# Fitting a helical minibinder to an SCP2 domain

The surface covered by the binder is a largely hydrophobic groove, formed by helices and strands and edged with charged side chains. It belongs to an SCP2 domain-containing protein from Methylocystaceae. The binder has 63 residues, arranged as two helices joined by a loop.

Target sequence: MPTVRDVLDRAAQMIDTHRDKASSLGARYKFVLKGDGACTFVLNLTADDPGVREGESEADCTIRVAAADFVRMAEGEVDSRDLFFAGKLKVDGDMGLALKLKKMIASA

Starting binder: DFLAVLKREYDKAEAELKAMVRESGGKINIEQYEQLSAIESAMSIIKALIRASEEEEEEEEEN

A model of the two together, with the target as the first chain:
């Protein structure tokens, strides 16, 4: 099973490789990962400083979940809907991002 | 191709969420739907970044 660090490193590399397309998505997600492997980072998919930035950078949407569950979700081994209804995953912020992303993805 | 992988991940997640809402019989309200949509958008991006990286590695091995 990969670590949180492995996931972040791969995501950062891919954002850099596909910068124009990744930064066109227009969203910043803060992940607050709790428990063993705890970490806070912002996934910045905007044209202004795109990438993965550890820390408390400004974000549009914040997701709070245990670090182990984040990795399992990233691997497709745990369903985010199940975690949400179990109270293990919380989200706060600009819910309009889902509409914006749907529009951008549809035009791909 | 990152966007193609993202579209694949997002379409799958959206279809499953819509099916869950239909089967709930009205137990999933608009606020919960919007929260789940935001979560699924974020995780689709994460999964797409990882899976596009894996697919690019596989293509390189064929060459």
């Amino acid at each position: 099973m990969p670590t949180v660090r492995d996931v972040l490193d791969r995501a950062a590399q891919m954002i850099d490789t596909h910068r124009d397309k990744a930064s066109s998505l227009g969203a910043r997600y803060k992940f607050v990962l709790k428990g063993d492997g705890a970490c806070t980072f912002v996934l910045n998919l905007t044209a202004d400083d795109p990438g993965v930035r550890e820390g408390e950078s400004e974000a549009d949407c914040t997701i709070r979940v245990a670090a182990a569950d984040f990795v399992r979700m990233a691997e497709g081994e745990v369903d985010s809907r199940d975690l949400f209804f179990a109270g293990k995953l919380k989200v706060d912020g600009d819910m309009g991002l889902a509409l914006k992303l749907k529009k951008m993805i549809a035009s791909a | 191709d990152f966007l193609a992988v993202l579209k694949r991940e997002y379409d799958k997640a959206e279809a499953e969420l819509k099916a869950m809402v239909r089967e709930s019989g009205g137990k999933i309200n608009i606020e919960q739907y919007e929260q789940l949509s935001a979560i699924e958008s974020a995780m689709s991006i994460i999964k797409a970044l990882i899976r596009a990286s894996e697919e690019e590695e596989e293509e390189e091995e064929e060459n």

All structures here are computed, and every verdict on binding is a prediction from a modelled interface, not a measurement. Each candidate is made from the incumbent, the best design so far, and compared with it.

## Candidate 1

The predicted consequence of p.Ile39Val/p.Leu49Trp is weakened binding. On helix 2, the shorter Val39 loses target Phe84, while Trp49 additionally reaches target Leu43 and Leu45. Neighbouring binder residues Ile46 and Ile50 lose contacts, suggesting that the indole displaces existing packing. The starting design remains the incumbent.

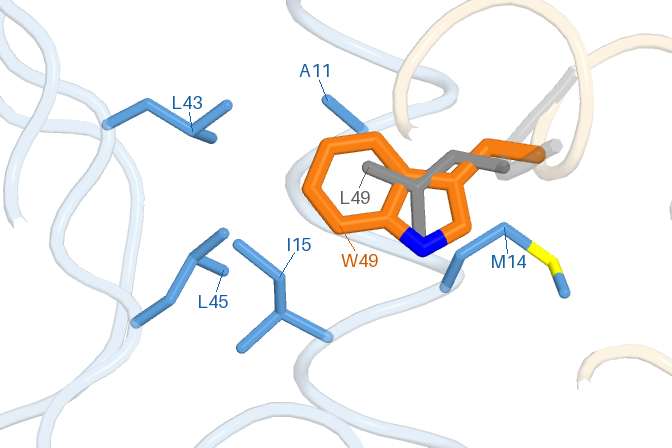
Edit p.Leu49Trp, with the old side chain gray, the new one orange, and target Ala11, Met14, Ile15, Leu43 and Leu45 blue. These views use one predicted model apiece and draw its polar contacts as dashes; the text follows the consensus of the predictions, so the two can differ.

## Candidate 2

In terms of predicted binding, p.Glu34Met/p.Ile45Leu is neither a gain nor a loss. On helix 2, Met34 rests against target Met95 as the glutamate does, and binder Leu45 trades target Leu25 and Leu101 for Tyr29. The exchanged hydrophobic contacts may be roughly equivalent, and the incumbent stays.

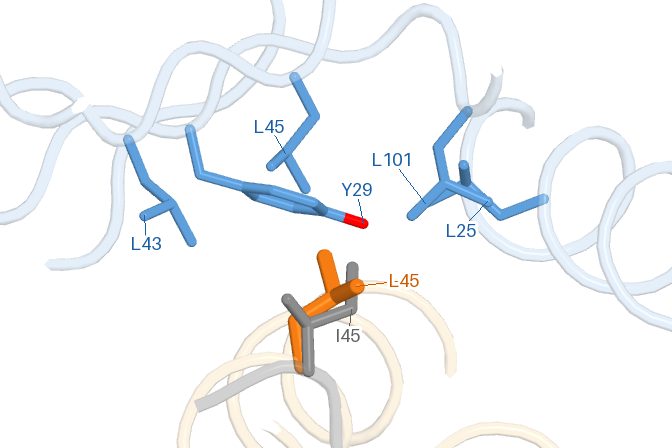
Edit p.Ile45Leu among target Leu25, Tyr29, Leu45 and Leu101.

## Candidate 3

With p.Met20Phe/p.Glu54Arg in place, the binder is predicted to outbind the incumbent. Phe20, on helix 1, keeps target Arg81 and Phe85 as partners, offering a ring suited to both cationic and aromatic neighbours. Arg54, on helix 2, gains a salt bridge to target Glu75, although it approaches the target's positive Arg10. Either edit could be responsible, and both are carried forward.

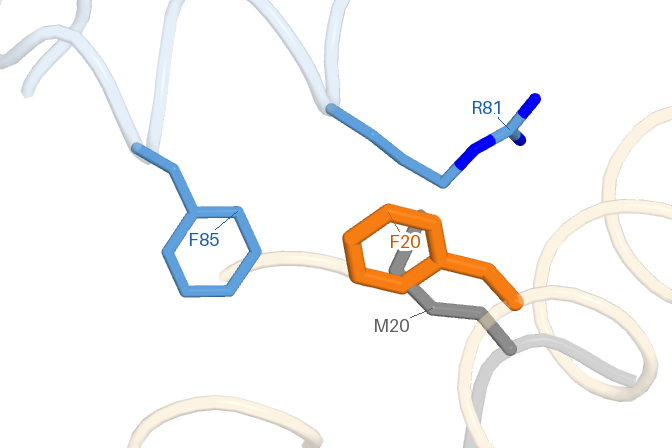
Edit p.Met20Phe beside target Arg81 and Phe85.

## Candidate 4

In the model, p.Glu16Tyr/p.Gln35Asp renders the binder less sticky toward the target. On helix 1, Tyr16 exchanges a salt bridge with target Arg81 for a backbone hydrogen bond. On helix 2, the shorter Asp35 keeps target Phe84 but loses Val91, and its charge may suit this nonpolar patch poorly. Neither edit is kept.

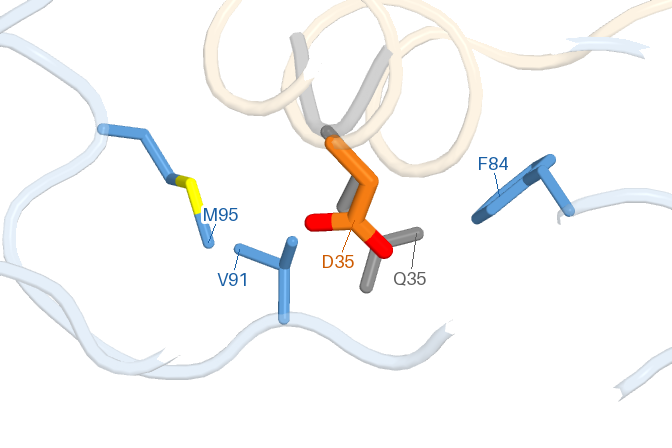
Edit p.Gln35Asp near target Phe84, Val91 and Met95.

## Candidate 5

The computed consequence of p.Phe2Trp/p.Ser53Asn is weaker binding. Trp2, at the start of helix 1, retains target His18, Ala22 and Leu25. Asn53, late in helix 2, loses the serine's hydrogen bond and packing with target Arg10. That is the more visible cost, though the larger indole may also contribute. The incumbent stands.

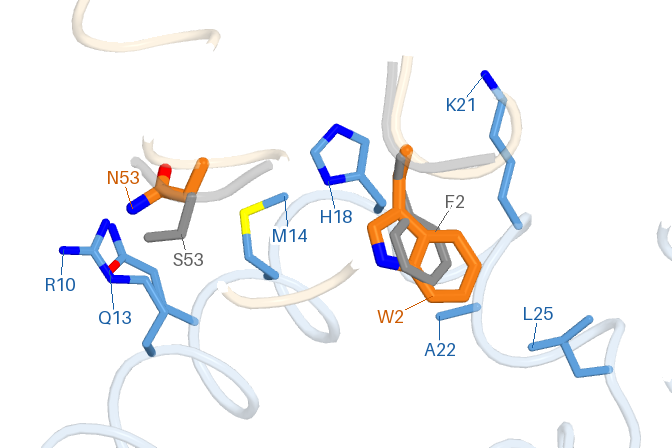
Edits p.Phe2Trp/p.Ser53Asn with target Arg10, Met14, His18, Ala22 and Leu25.

## Candidate 6

For predicted binding, p.Phe2Lys/p.Glu34Val is a large step backward. Neither new side chain holds a steady target contact, and binder Leu6 and Lys7 part from target Ile105. Replacing the ring that lies against target His18, Ala22 and Leu25 with a flexible cation plausibly loosens helix 1. Both edits are dropped.

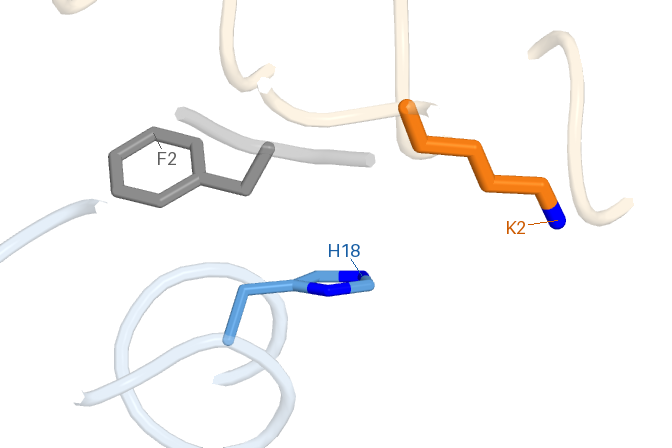
Edit p.Phe2Lys near target His18, with the old binder laid onto the new pose.

## Candidate 7

With p.Glu16His/p.Ala38Arg in place, the binder is expected to underperform the incumbent. Binder His16 lacks the salt bridge to target Arg81. Arg38, on helix 2, reaches target Cys61, Val91 and Met95 and hydrogen-bonds to the Asp94 backbone, but those contacts may not repay the cost of placing a charge among nonpolar groups. The pair is discarded.

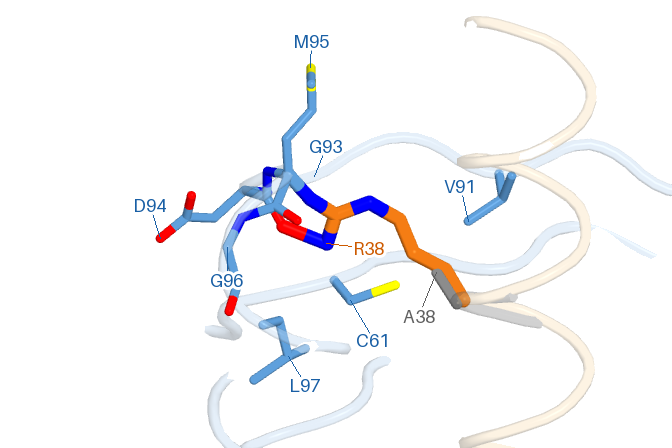
Edit p.Ala38Arg among target Cys61, Val91, Asp94 and Met95.

## Candidate 8

As modelled, p.Tyr10Glu/p.Glu16Tyr makes the binder less sticky. On helix 1, Glu10 still meets target Lys102 and Ile105, but has less nonpolar surface to offer than a ring. Binder Tyr16 again gives up charge pairing with target Arg81. Either change could matter, and neither is retained.

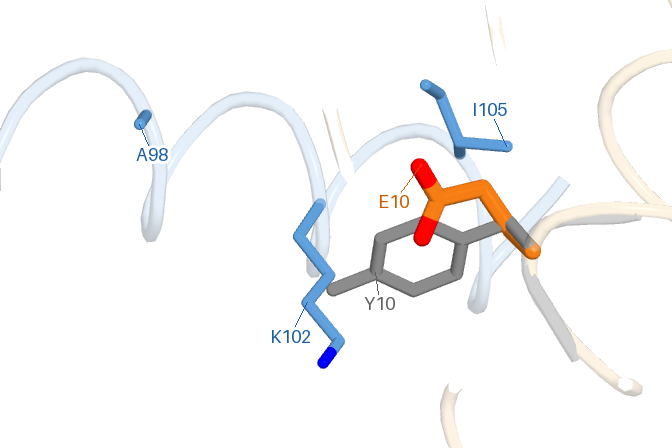
Edit p.Tyr10Glu beside target Ala98, Lys102 and Ile105.

## Candidate 9

The predicted consequence of p.Glu14His/p.Glu40Ser is essentially preserved binding. His14, on helix 1, loses the salt bridge to target Lys102, and Ser40, on helix 2, loses that to target Arg81. The bridge from binder Glu16 also disappears. These ion pairs may contribute little net stability, since water competes for their charges. The incumbent is unchanged.

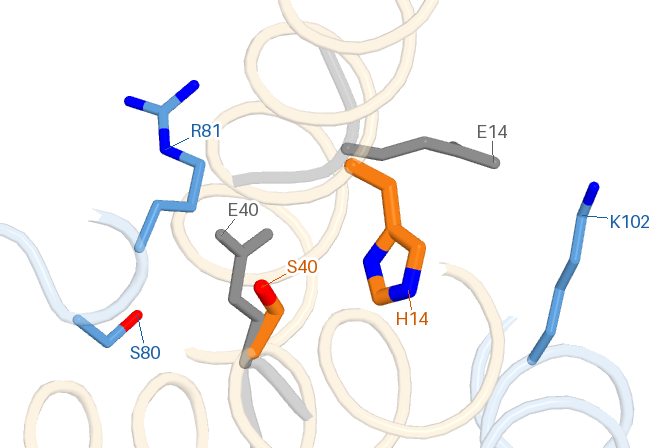
Edits p.Glu14His/p.Glu40Ser with target Ser80, Arg81 and Lys102.

## Candidate 10

In terms of computed binding, p.Ala38Leu/p.Ser41Asp is an improvement over the incumbent. Where alanine only grazes the groove, binder Leu38 settles against target Val91, Gly93, Asp94 and Ala98, probably filling spare room without introducing a charge there. One turn along helix 2, Asp41 meets target Leu101 in place of Ala98. Their contributions are not separated, and both edits enter the incumbent.

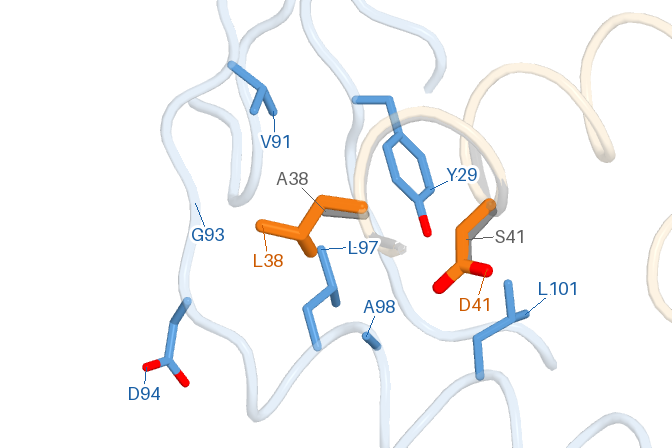
Edits p.Ala38Leu/p.Ser41Asp with target Val91, Gly93, Asp94, Ala98 and Leu101.

## Candidate 11

Carrying p.Leu3Met/p.Lys47Arg, the binder is predicted to outbind the incumbent. Met3, on helix 1, stays against target Lys21. Arg47, on helix 2, keeps target Ala74 and adds a hydrogen bond to the backbone of target Met73. That bond may explain the gain, which comes despite a lost salt bridge between binder Asp1 and target Lys21. Both edits are carried forward.

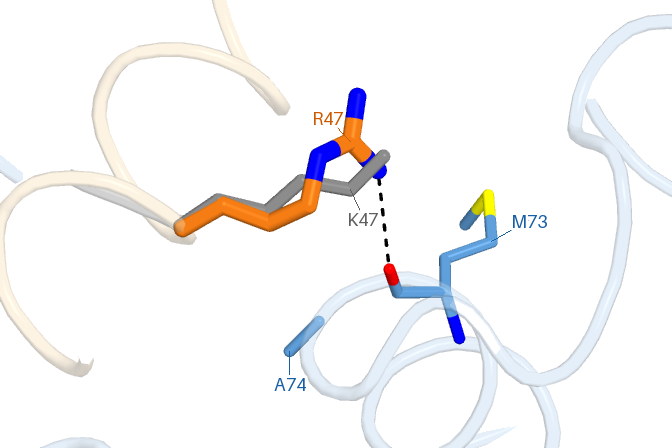
Edit p.Lys47Arg beside target Met73 and Ala74.

## Candidate 12

In the model, p.Ile50Lys/p.Arg51Trp renders the binder far less sticky. On helix 2, Lys50 abandons target Val7 and pairs with target Glu75, while binder Arg54 loses its own bridge to that glutamate. Binder Trp51 finds no stable partner. Hydrophobic packing thus seems to be sacrificed for a merely relocated salt bridge, and the incumbent stays.

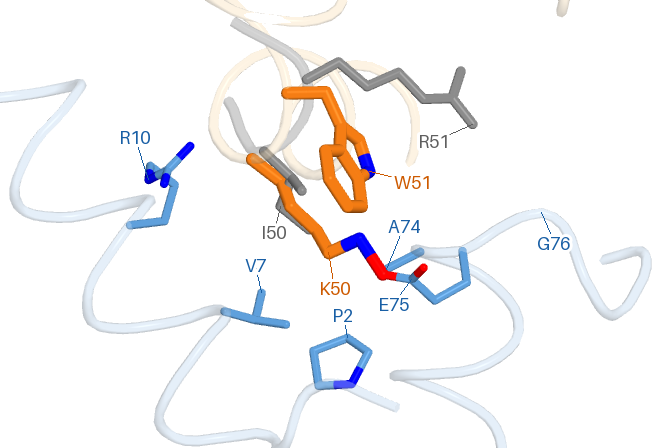
Edits p.Ile50Lys/p.Arg51Trp near target Val7, Arg10, Ala74 and Glu75.

## Candidate 13

The expected consequence of p.Met3Lys/p.Glu16Lys is greatly weakened binding. Binder Lys3 keeps target Lys21 and adds a hydrogen bond to Ser24. Binder Lys16, however, scarcely reaches target Arg81, which loses its salt bridges to binder positions 16 and 40. Candidate 9 tolerates those same losses, so the added positive charge is a likelier cause. Both edits are rejected.

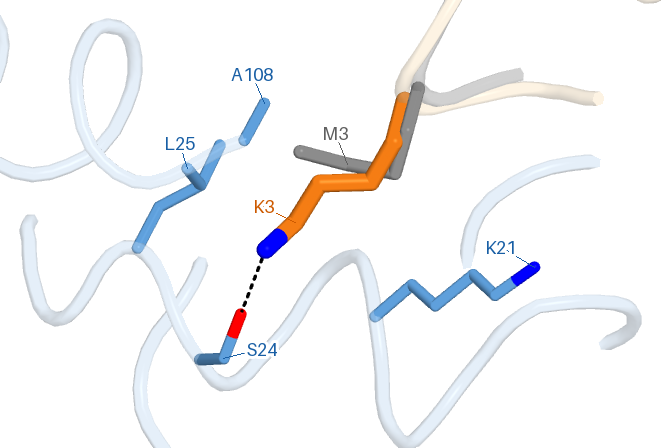
Edit p.Met3Lys near target Lys21 and Ser24.

## Candidate 14

In terms of predicted binding, p.Leu38Ala/p.Asp41Ser is a step backward. Binder Ala38 only skims the patch around target Cys61 and Val91, and binder Ser41 returns from target Leu101 to Ala98. This reversal of candidate 10 supports the value of the pair without distinguishing its members. The incumbent keeps Leu38 and Asp41.

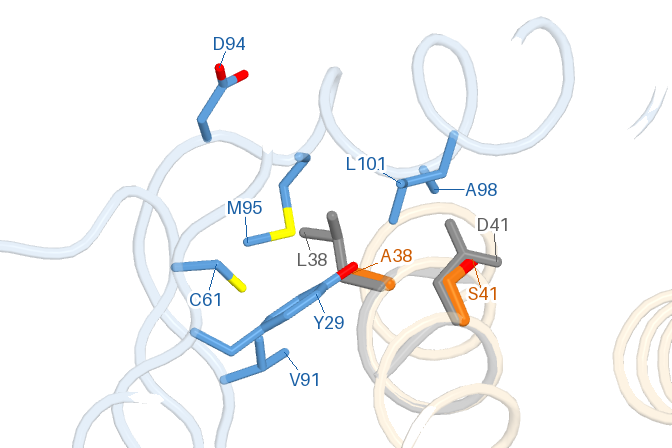
Edits p.Leu38Ala/p.Asp41Ser with target Cys61, Val91, Ala98 and Leu101.

## Candidate 15

With p.Tyr10Phe/p.Glu34Phe in place, the modelled binder appears to underperform the incumbent. Lacking the hydroxyl, binder Phe10 keeps target Ile105 but loses Leu101 and Lys102. Binder Phe34 adds contact with target Asp94, apparently too little to compensate. Neither edit is adopted.

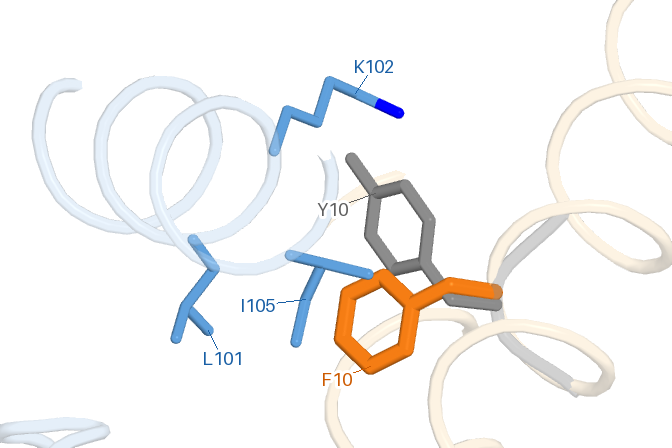
Edit p.Tyr10Phe beside target Leu101, Lys102 and Ile105.

## Candidate 16

As computed, p.Gln32Leu/p.Glu57Arg leaves the binder much less sticky. Early in helix 2, Leu32 preserves contact with target Phe84. Toward the other end, Arg57 replaces a salt bridge to target Arg10 with neighbouring positive charges. Repulsion is the most plausible explanation, and the incumbent stands.

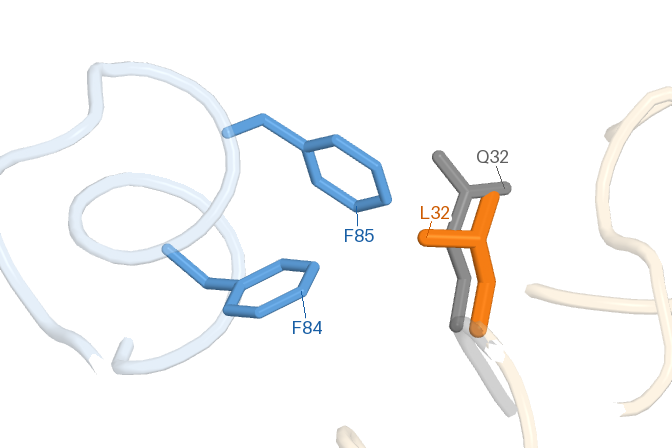
Edit p.Gln32Leu near target Phe84 and Phe85.

## Candidate 17

The predicted consequence of p.Phe20Ile/p.Glu57Gln is weakened binding. Binder Ile20 retains target Arg81 but no longer reaches Phe85, and binder Gln57 offers target Arg10 a hydrogen bond in place of a salt bridge. The milder setback than in candidate 16 fits neutralization costing less than charge reversal, although the accompanying edits differ. Both edits are dropped.

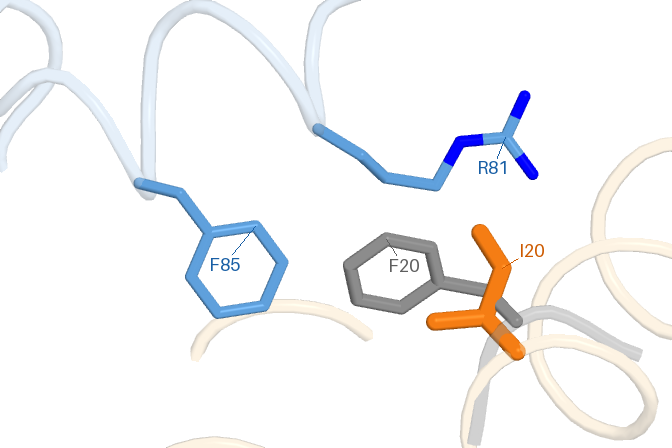
Edit p.Phe20Ile beside target Arg81 and Phe85.

## Candidate 18

For modelled binding, p.Asp41Leu/p.Ile46Phe is a large step backward. Binder Leu41 touches target Ala98 and Leu101, while Phe46, midway along helix 2, extends to target Val7, Leu8, Ala11, Phe41 and Leu43. Meanwhile, binder Tyr10 and Ile45 lose target Leu101, and binder Ala42 loses target Phe31. The extra bulk may disturb the seating of the helices, and neither edit is kept.

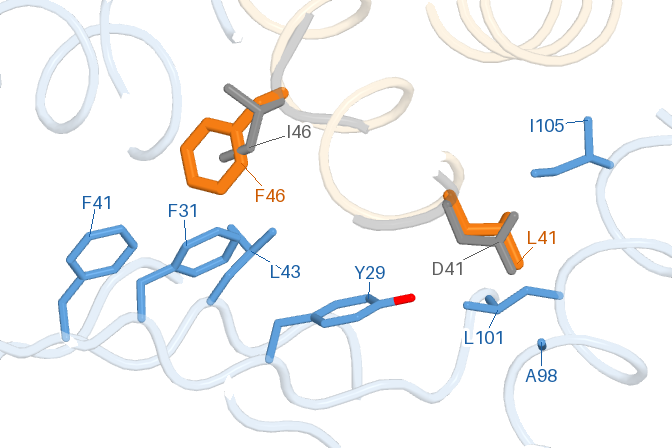
Edits p.Asp41Leu/p.Ile46Phe among target Phe31, Phe41, Leu43, Ala98 and Leu101.

## The resulting interface

The best design overall is candidate 11, which carries p.Leu3Met/p.Met20Phe/p.Ala38Leu/p.Ser41Asp/p.Lys47Arg/p.Glu54Arg. It is predicted to bind far better than the starting design, through a confidently modelled interface.

Final binder: DFMAVLKREYDKAEAELKAFVRESGGKINIEQYEQLSLIEDAMSIIRALIRASREEEEEEEEN

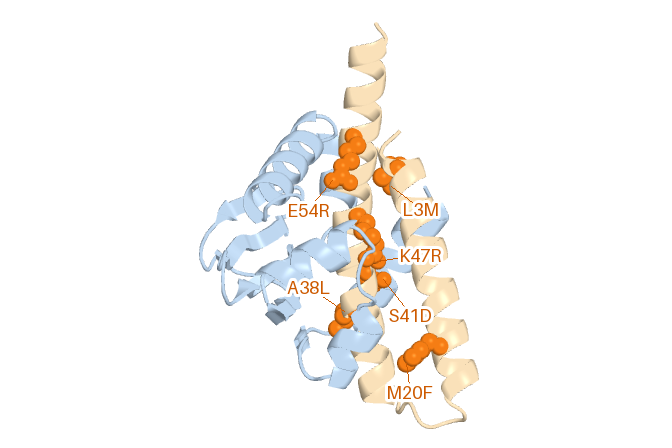
The final complex, with the target pale blue, the binder pale orange and side chains that differ from the start as orange spheres.

Because all edits come in pairs, preferences at single positions are inferences. The predictions favor a helix 2 that fills the groove with moderately sized nonpolar side chains: binder Leu38 and Ile39 at target Val91, binder Met43 and Ile46 at target Phe70, and binder Leu49 and Ile50 at target Ala11 and Val7. Binder position 45 accepts isoleucine or leucine, and Asp41 is favored together with Leu38. Helix 1 supplies the rings, with Phe2 against target His18, Tyr10 against target Leu101 and Ile105, and Phe20 against target Arg81 and Phe85.

Around this core, the predictions favor complementary polar groups on the binder: Glu16 near target Arg81, Ser53 and Glu57 at target Arg10, Arg47 at the target Met73 backbone, and Arg54 at target Glu75. The salt bridges of binder Glu14 and Glu40 appear dispensable. The changes to avoid are positive charge at binder positions 16 and 57, lysine in place of hydrophobic Phe2 or Ile50, and bulky rings at positions 46 and 49, where added contacts accompany weaker predicted binding.